A nanobody against adenain from Trichonephila clavipes

A tryptophan on a strand of adenain, from Trichonephila clavipes, marks the site considered here, close to a helix bearing a tyrosine. The binder is a 120-residue nanobody, numbered sequentially along its chain. All structures and outcomes are computed, and none has been confirmed by experiment.

Target sequence: MDGNQIQFILSHDPVTAPFFRGVYASDTIPILKKKSTIVVNLDASSQPGSHWLAFYHENNCIEFFDSYGYPPEYYGEGFRDFVSKFSTVSWNCIPFQSPTSNVCGAYCIYFIFKRSQGNSMYSITNTLLHCQKNDFRIFQFVKKRYGVRMIFRQ

Starting nanobody: QVQLQESGGGLVQAGGSLRLSCAASGSNIPLYRRDWDRQAPGKQRELVATIYSSGIIDYADSVKGRFTISRDNAKNTVYLQMNSLKPEDTAVYYCNAEYLNDVGIMIIYWGQGTQVTVSS

A model of the two together, with the target as the first chain:
């Protein structure tokens, strides 16, 4: 799943579109001042996408969702500096995605979709923590809802 | 939910002392770690001192022997006693607190910062 697919899906879903601000490279992350969601590639704007990360912002609180469960600073000083500007920073410490699967973009879409519905990061994380086969379930969610051609790779 | 408020910053001459306070208000969630960070103009934010809920304390090398972090659990407040202040200690000082919840979400709360200015 590439950045254009993510951009199209989240900009056109009536659940996510009101809050979705776009897909960004790691060196182009915008200033967030309102309730909003973004997806960020860990690569700079000149690079092909390698891993997708999701952010949710509301009331000077930033939520960082990473399907691999790494903290923002793991991906570089730019991410650490970005999140440090908010009064509250949250991230999931538990990995949900298998290291060999290709579904990080689908996880970002899932997180943003559920968060845009009004589910908390706690509720979303709790569901993922207690479910089996999340990679396949998340893949199927995106395929069923958006009808995109995707190849599931474990 | 948890809000952190720094106080005690100001202008002081080199060799002087200041005591910073960081009061935590809101819910009574267990805060695993309390930090003091600082950021000088044009510099990256740096960790200055840490106190863990266990009582373990750690300091940046640049402040060891001059700064002391302490805690008053009854007031939910941490302090930074800064002695033998130098012009290079001039910065905005931030407190933060860390909480890891039962579903594996790490939450960091930041204060707004307090200015410390050390004149030569």
């Amino acid at each position: 799943m590439d950045g254009n697919q993510i951009q199209f899906i989240l900009s056109h879903d009536p659940v996510t579109a009101p809050f979705f601000r776009g897909v960004y490279a790691s060196d182009t992350i915008p200033i967030l001042k309102k309730k909003s969601t973004i997806v960020v590639n860990l690569d700079a704007s000149s690079q092909p996408g390698s891993h997708w990360l999701a952010f949710y912002h509301e009331n000077n609180c930033i939520e960082f969702f990473d399907s691999y469960g790494y903290p923002p600073e793991y991906y570089g000083e730019g991410f650490r500096d970005f999140v440090s500007k908010f009064s509250t920073v949250s991230w999931n410490c538990i990995p949900f995605q298998s290291p060999t699967s290709n579904v990080c973009g689908a996880y970002c879409i899932y997180f943003i979709f559920k968060r845009s519905q009004g589910n908390s990061m706690y509720s979303i994380t709790n569901t993922l923590l207690h479910c089996q086969k999340n990679d396949f379930r998340i893949f199927q969610f995106v395929k069923k809802r958006y009808g995109v051609r995707m190849i599931f790779r474990q | 939910q948890v809000q952190l408020q720094e106080s005690g910053g100001g202008l002081v001459q080199a060799g002087g002392s200041l005591r910073l306070s960081c009061a935590a208000s809101g819910s009574n969630i267990p805060l695993y770690r309390r930090d003091w960070d600082r950021q000088a103009p044009g510099k990256q934010r740096e960790l200055v001192a840490t106190i863990y809920s266990s009582g373990i304390i750690d300091y940046a090398d640049s402040v060891k022997g001059r700064f002391t972090i302490s805690r008053d659990n009854a007031k939910n407040t941490v302090y930074l006693q800064m002695n033998s202040l130098k012009p290079e200690d001039t910065a905005v000082y931030y407190c933060n607190a860390e909480y890891l919840n039962d579903v594996g979400i790490m939450i960091i709360y930041w204060g707004q910062g307090t200015q410390v200015t050390v004149s030569s």

The binder's CDR3 runs alongside the target's strand. Binder residues G104, M106, I108 and framework W110 form backbone hydrogen bonds with target C93, W91, V89 and S87, respectively, while binder residues 101 to 103 and 105 meet the helix around target Y122. Each variant is made from the running best, initially this design.

I105L alters a CDR3 residue that rests against target M121, Y122 and T125. The predicted verdict is a large loss. No reliable bound arrangement emerges. Leucine is the same size as isoleucine but branches farther from the backbone, which suggests that this part of the helix is sensitive to shape.

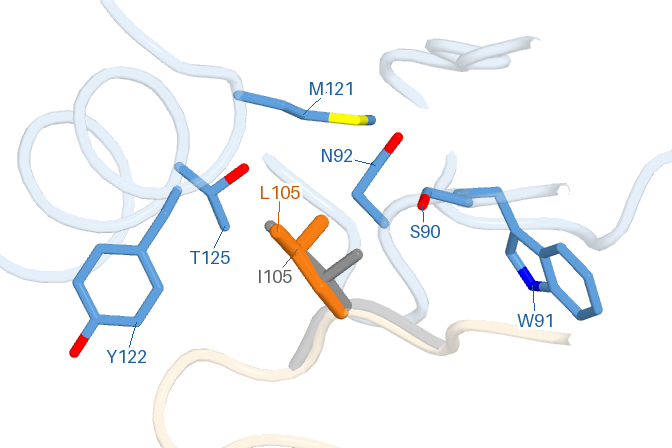
I105L near target W91, M121, Y122 and T125, with the old side chain gray, the new one orange and target residues blue. Only one of the repeated predictions is pictured each time, with dashes for its possible hydrogen bonds; some don't hold up in repeat predictions, and the text doesn't count them.

M106Y+I108M replaces two binder strand residues that lie against target W91. The pair leaves the predicted hold looser than that of the running best. The backbone bonds survive, and Y106 touches target W91 and C93, but M108 no longer meets W91. That lost cover may be the cost, although the replacements are not separated.

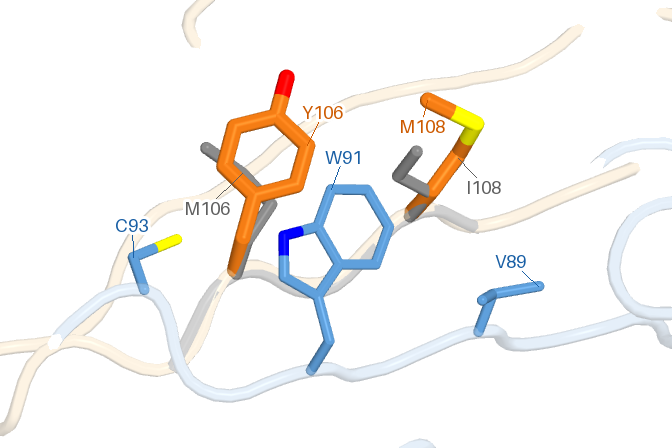
M106Y+I108M beside target V89, W91 and C93.

N101D+Y109S changes the CDR3 asparagine that touches target Y122 and the tyrosine that leans on target T88. Modelled binding regresses sharply, and the binder's placement becomes uncertain. Either the new charge beside Y122 or the removal of a broad ring from T88 could be responsible.

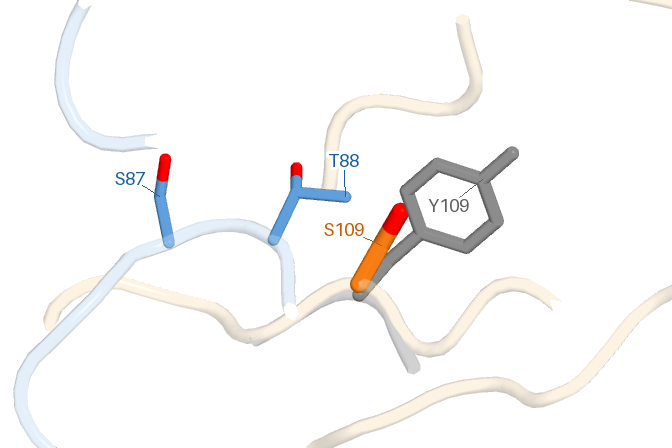
Y109S, overlaid on the earlier pose, near target S87 and T88.

D102K+G104E replaces a binder aspartate that lies against and hydrogen-bonds to target Y122, and the glycine paired with target C93. The computed verdict is roughly neutral, so the running best stays. K102 only grazes Y122, while E104 keeps the backbone bond and reaches target I94. The hydrogen bond to Y122 may be dispensable, or the new contact may offset its loss.

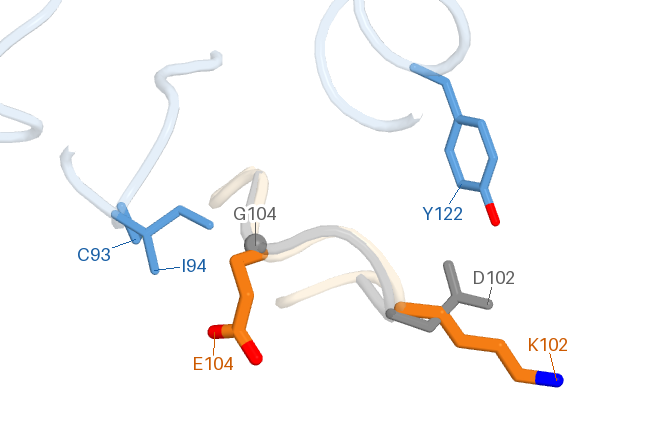
D102K+G104E beside target C93, I94 and Y122.

D102Y+Y109L again changes the binder aspartate at target Y122, now with the tyrosine at target T88. The predicted hold is far looser, and no dependable complex forms. A bulky ring at 102 might crowd the helix, or leucine might suit T88 poorly; this pair cannot distinguish the two.

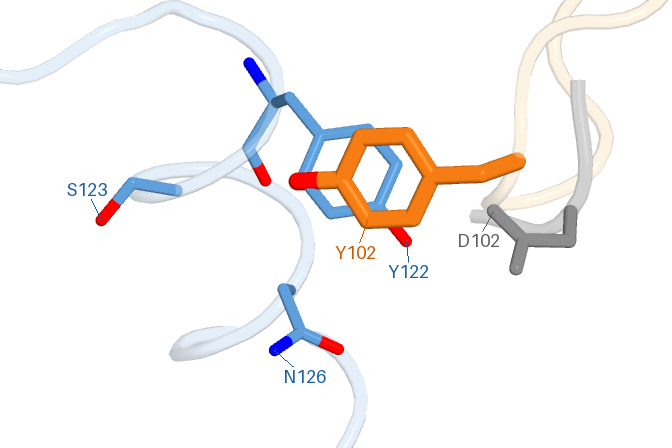
D102Y, overlaid on the earlier pose, near target Y122, S123 and N126.

Y109L alone isolates the binder's contact with target T88. The result is a large predicted regression, again without a trustworthy pose. This replacement is enough to account for the previous outcome, leaving D102Y unjudged. Nonpolar character seems insufficient at 109, where the flat ring or its hydroxyl may support the contact or the nanobody's own fold.

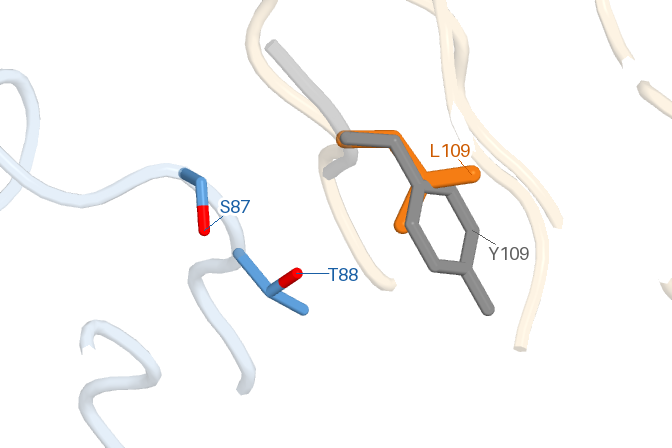
Y109L, overlaid on the earlier pose, near target S87 and T88.

M106Q+I108V returns to the two binder residues lying on target W91. The modelled verdict is a heavy loss, with the complex left ill-defined. Glutamine is more polar than methionine and valine is shorter than isoleucine, so either could deprive the tryptophan of nonpolar cover.

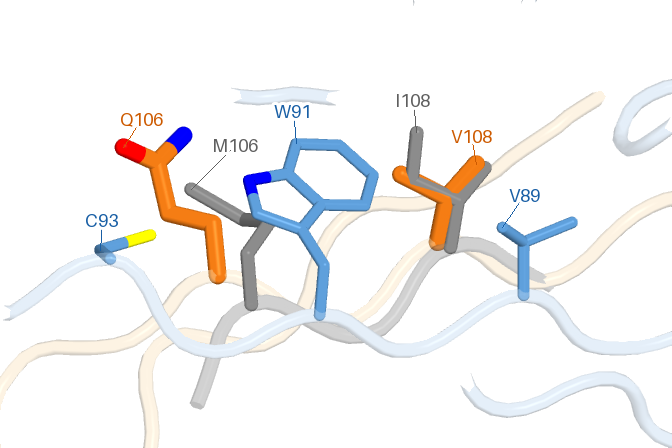
M106Q+I108V, overlaid on the earlier pose, near target V89, W91 and C93.

E98R reverses the charge of a CDR3 residue with no consistent target contact. It leaves the predicted hold tighter and becomes the running best. R98 has no consistent contact either, so direct interactions do not explain the gain. Attraction at a distance to acidic target residues such as E73 is one possibility.

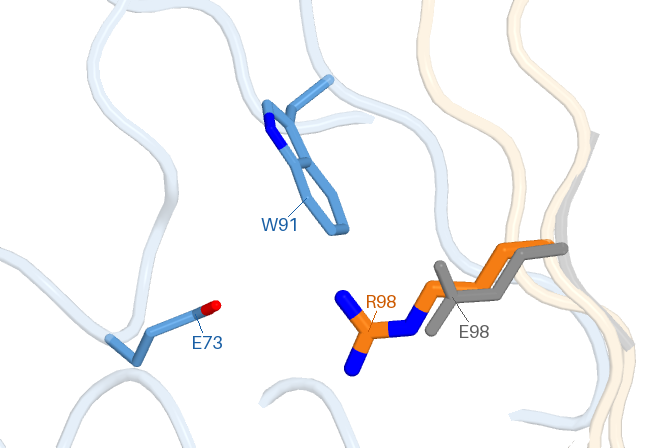
E98R with target E73 and W91.

M106L+Y109T changes the binder methionine, which now touches target C93 as well as W91, and the tyrosine on target T88. Computed binding falls far behind the running best, and no convincing pose remains. Given the result of Y109L, removing the tyrosine is a plausible cause, and leucine at 106 cannot be judged separately.

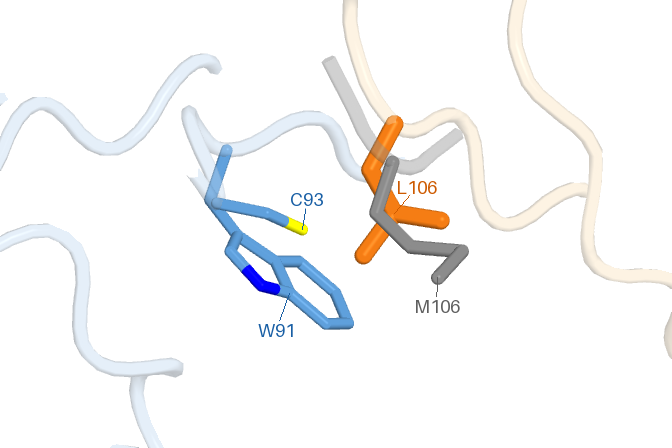
M106L, overlaid on the earlier pose, near target W91 and C93.

Y32I+I108L combines a CDR1 position that has no regular target contact with the strand isoleucine on target W91. The predicted verdict is a gain, and both replacements are carried forward. L108 keeps its backbone bond and lies against target V89 as well as W91, while I32 still makes no regular contact. Leucine may fit this surface better than methionine or valine, though an indirect effect of I32 cannot be excluded.

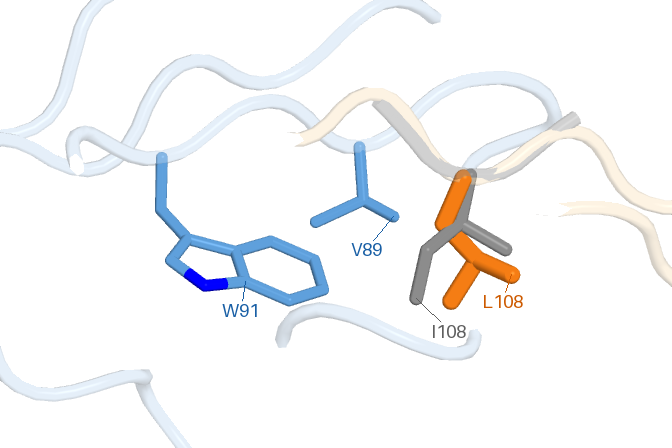
I108L beside target V89 and W91.

V103E+I105V alters the binder valine nestled among target Y122, T125, N126 and L129, and the isoleucine on M121, Y122 and T125. The modelled hold is much looser, with no well-defined placement. Burying a carboxylate against the helix is probably costly, and shortening residue 105 may leave a gap; either could suffice.

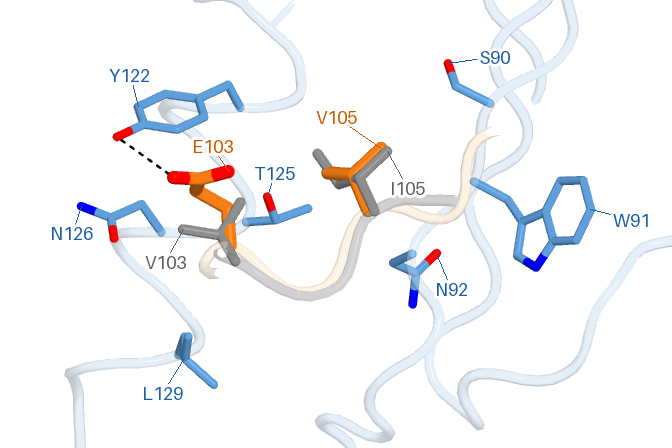
V103E+I105V near target W91, Y122, T125, N126 and L129.

G104D+L108F replaces the binder glycine paired with target C93 and the leucine on target V89 and W91. Predicted binding regresses steeply, and the pose is unreliable. Glutamate was accommodated at 104 earlier, so suspicion falls on crowding by phenylalanine, although the shorter aspartate holds its charge nearer the backbone and could also disturb pairing.

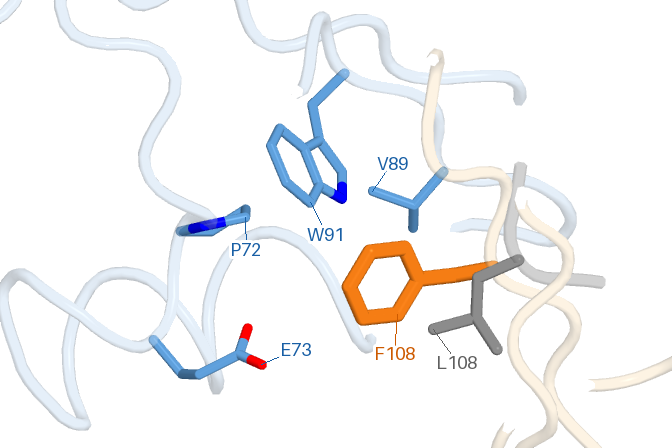
L108F near target P72, E73, V89 and W91.

D58K+D102L removes two binder aspartates, one in CDR2 with no persistent target contact and one hydrogen-bonded to target Y122. The computed verdict is a gain, making this the running best. K58 also lacks a persistent contact and L102 merely brushes Y122, so the contacts do not explain the result. A more positive binder may suit the target's acidic residues, as suggested for E98R, but neither replacement is isolated.

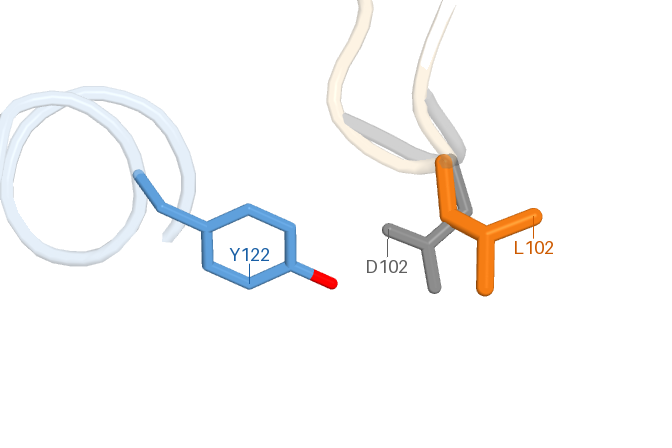
D102L beside target Y122.

L100F+N101L changes a CDR3 leucine that skims target C93 and the asparagine against target Y122. The pair leaves the predicted hold far looser. F100 settles on C93, but L101 leaves the target, binder V103 loses Y122 and T125, and framework Q44 loses its hydrogen bond to target E77. Binder D35 and D37 form salt bridges with target R80, which also comes near the like charge of binder R33. The binder apparently shifts, and the new contacts seem not to repay those lost.

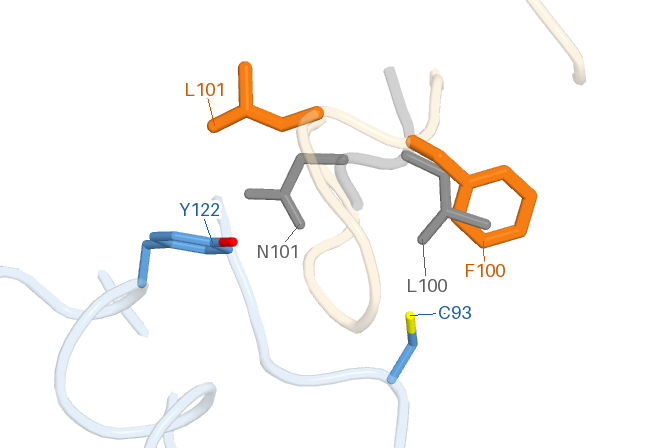
L100F+N101L with target C93 and Y122.

N101L+G104I replaces the same binder asparagine at target Y122 and the glycine paired with target C93. Modelled binding regresses from the running best. L101 touches Y122, and I104 keeps its backbone bond while reaching target I94, Y122, T125, N126 and L129. Binder L102 gains Y122 and I105 gains W91 and N92, but V103 loses Y122, T125 and N126. Isoleucine appears to take over the valine's place, rearranging the loop without benefit, though N101L may share the cost.

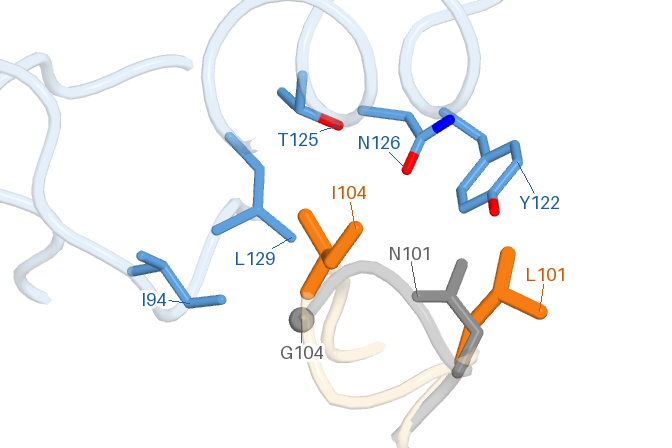
N101L+G104I beside target I94, Y122, T125, N126 and L129.

The best design overall carries Y32I+D58K+E98R+D102L+I108L. It is predicted to bind far better than the starting nanobody, with a confidently modelled interface in which framework Q44 hydrogen-bonds to target E77 and D81.

Final nanobody: QVQLQESGGGLVQAGGSLRLSCAASGSNIPLIRRDWDRQAPGKQRELVATIYSSGIIKYADSVKGRFTISRDNAKNTVYLQMNSLKPEDTAVYYCNARYLNLVGIMILYWGQGTQVTVSS

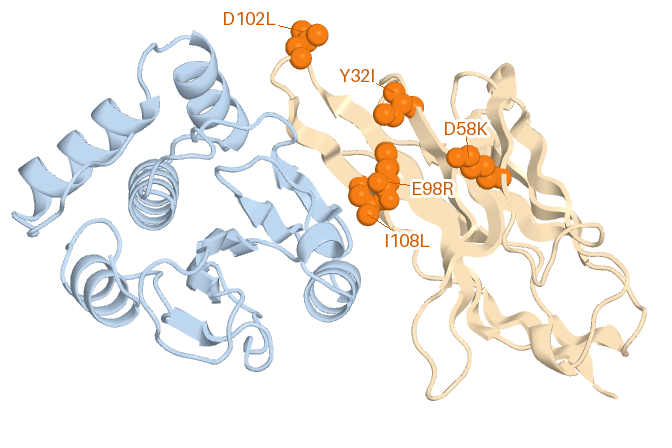
The whole final complex, with the target pale blue, the binder pale orange and side chains that differ from the start as orange spheres.

For this target, the predictions favor a binder strand that pairs through positions 104, 106, 108 and 110 with target C93, W91, V89 and S87. Target W91 is best served by medium-sized nonpolar side chains, here M106 and L108. The helix from M121 to L129 suits the compact, branched V103 and I105, with N101 beside Y122 and glycine the safest choice at 104. The clearest single-position evidence supports keeping isoleucine at 105 and tyrosine at 109, against target T88, since even leucine fares badly at both.

Position 102 is more permissive and does not appear to need its hydrogen bond. Outside the direct contacts, the predictions favor arginine at 98 and, less certainly, fewer acidic residues on the binder. On the weaker evidence of paired replacements, they disfavor charge at 103, added polarity at 106, a smaller or aromatic side chain at 108, and bulk at 100 or 104 that may displace V103 from the helix.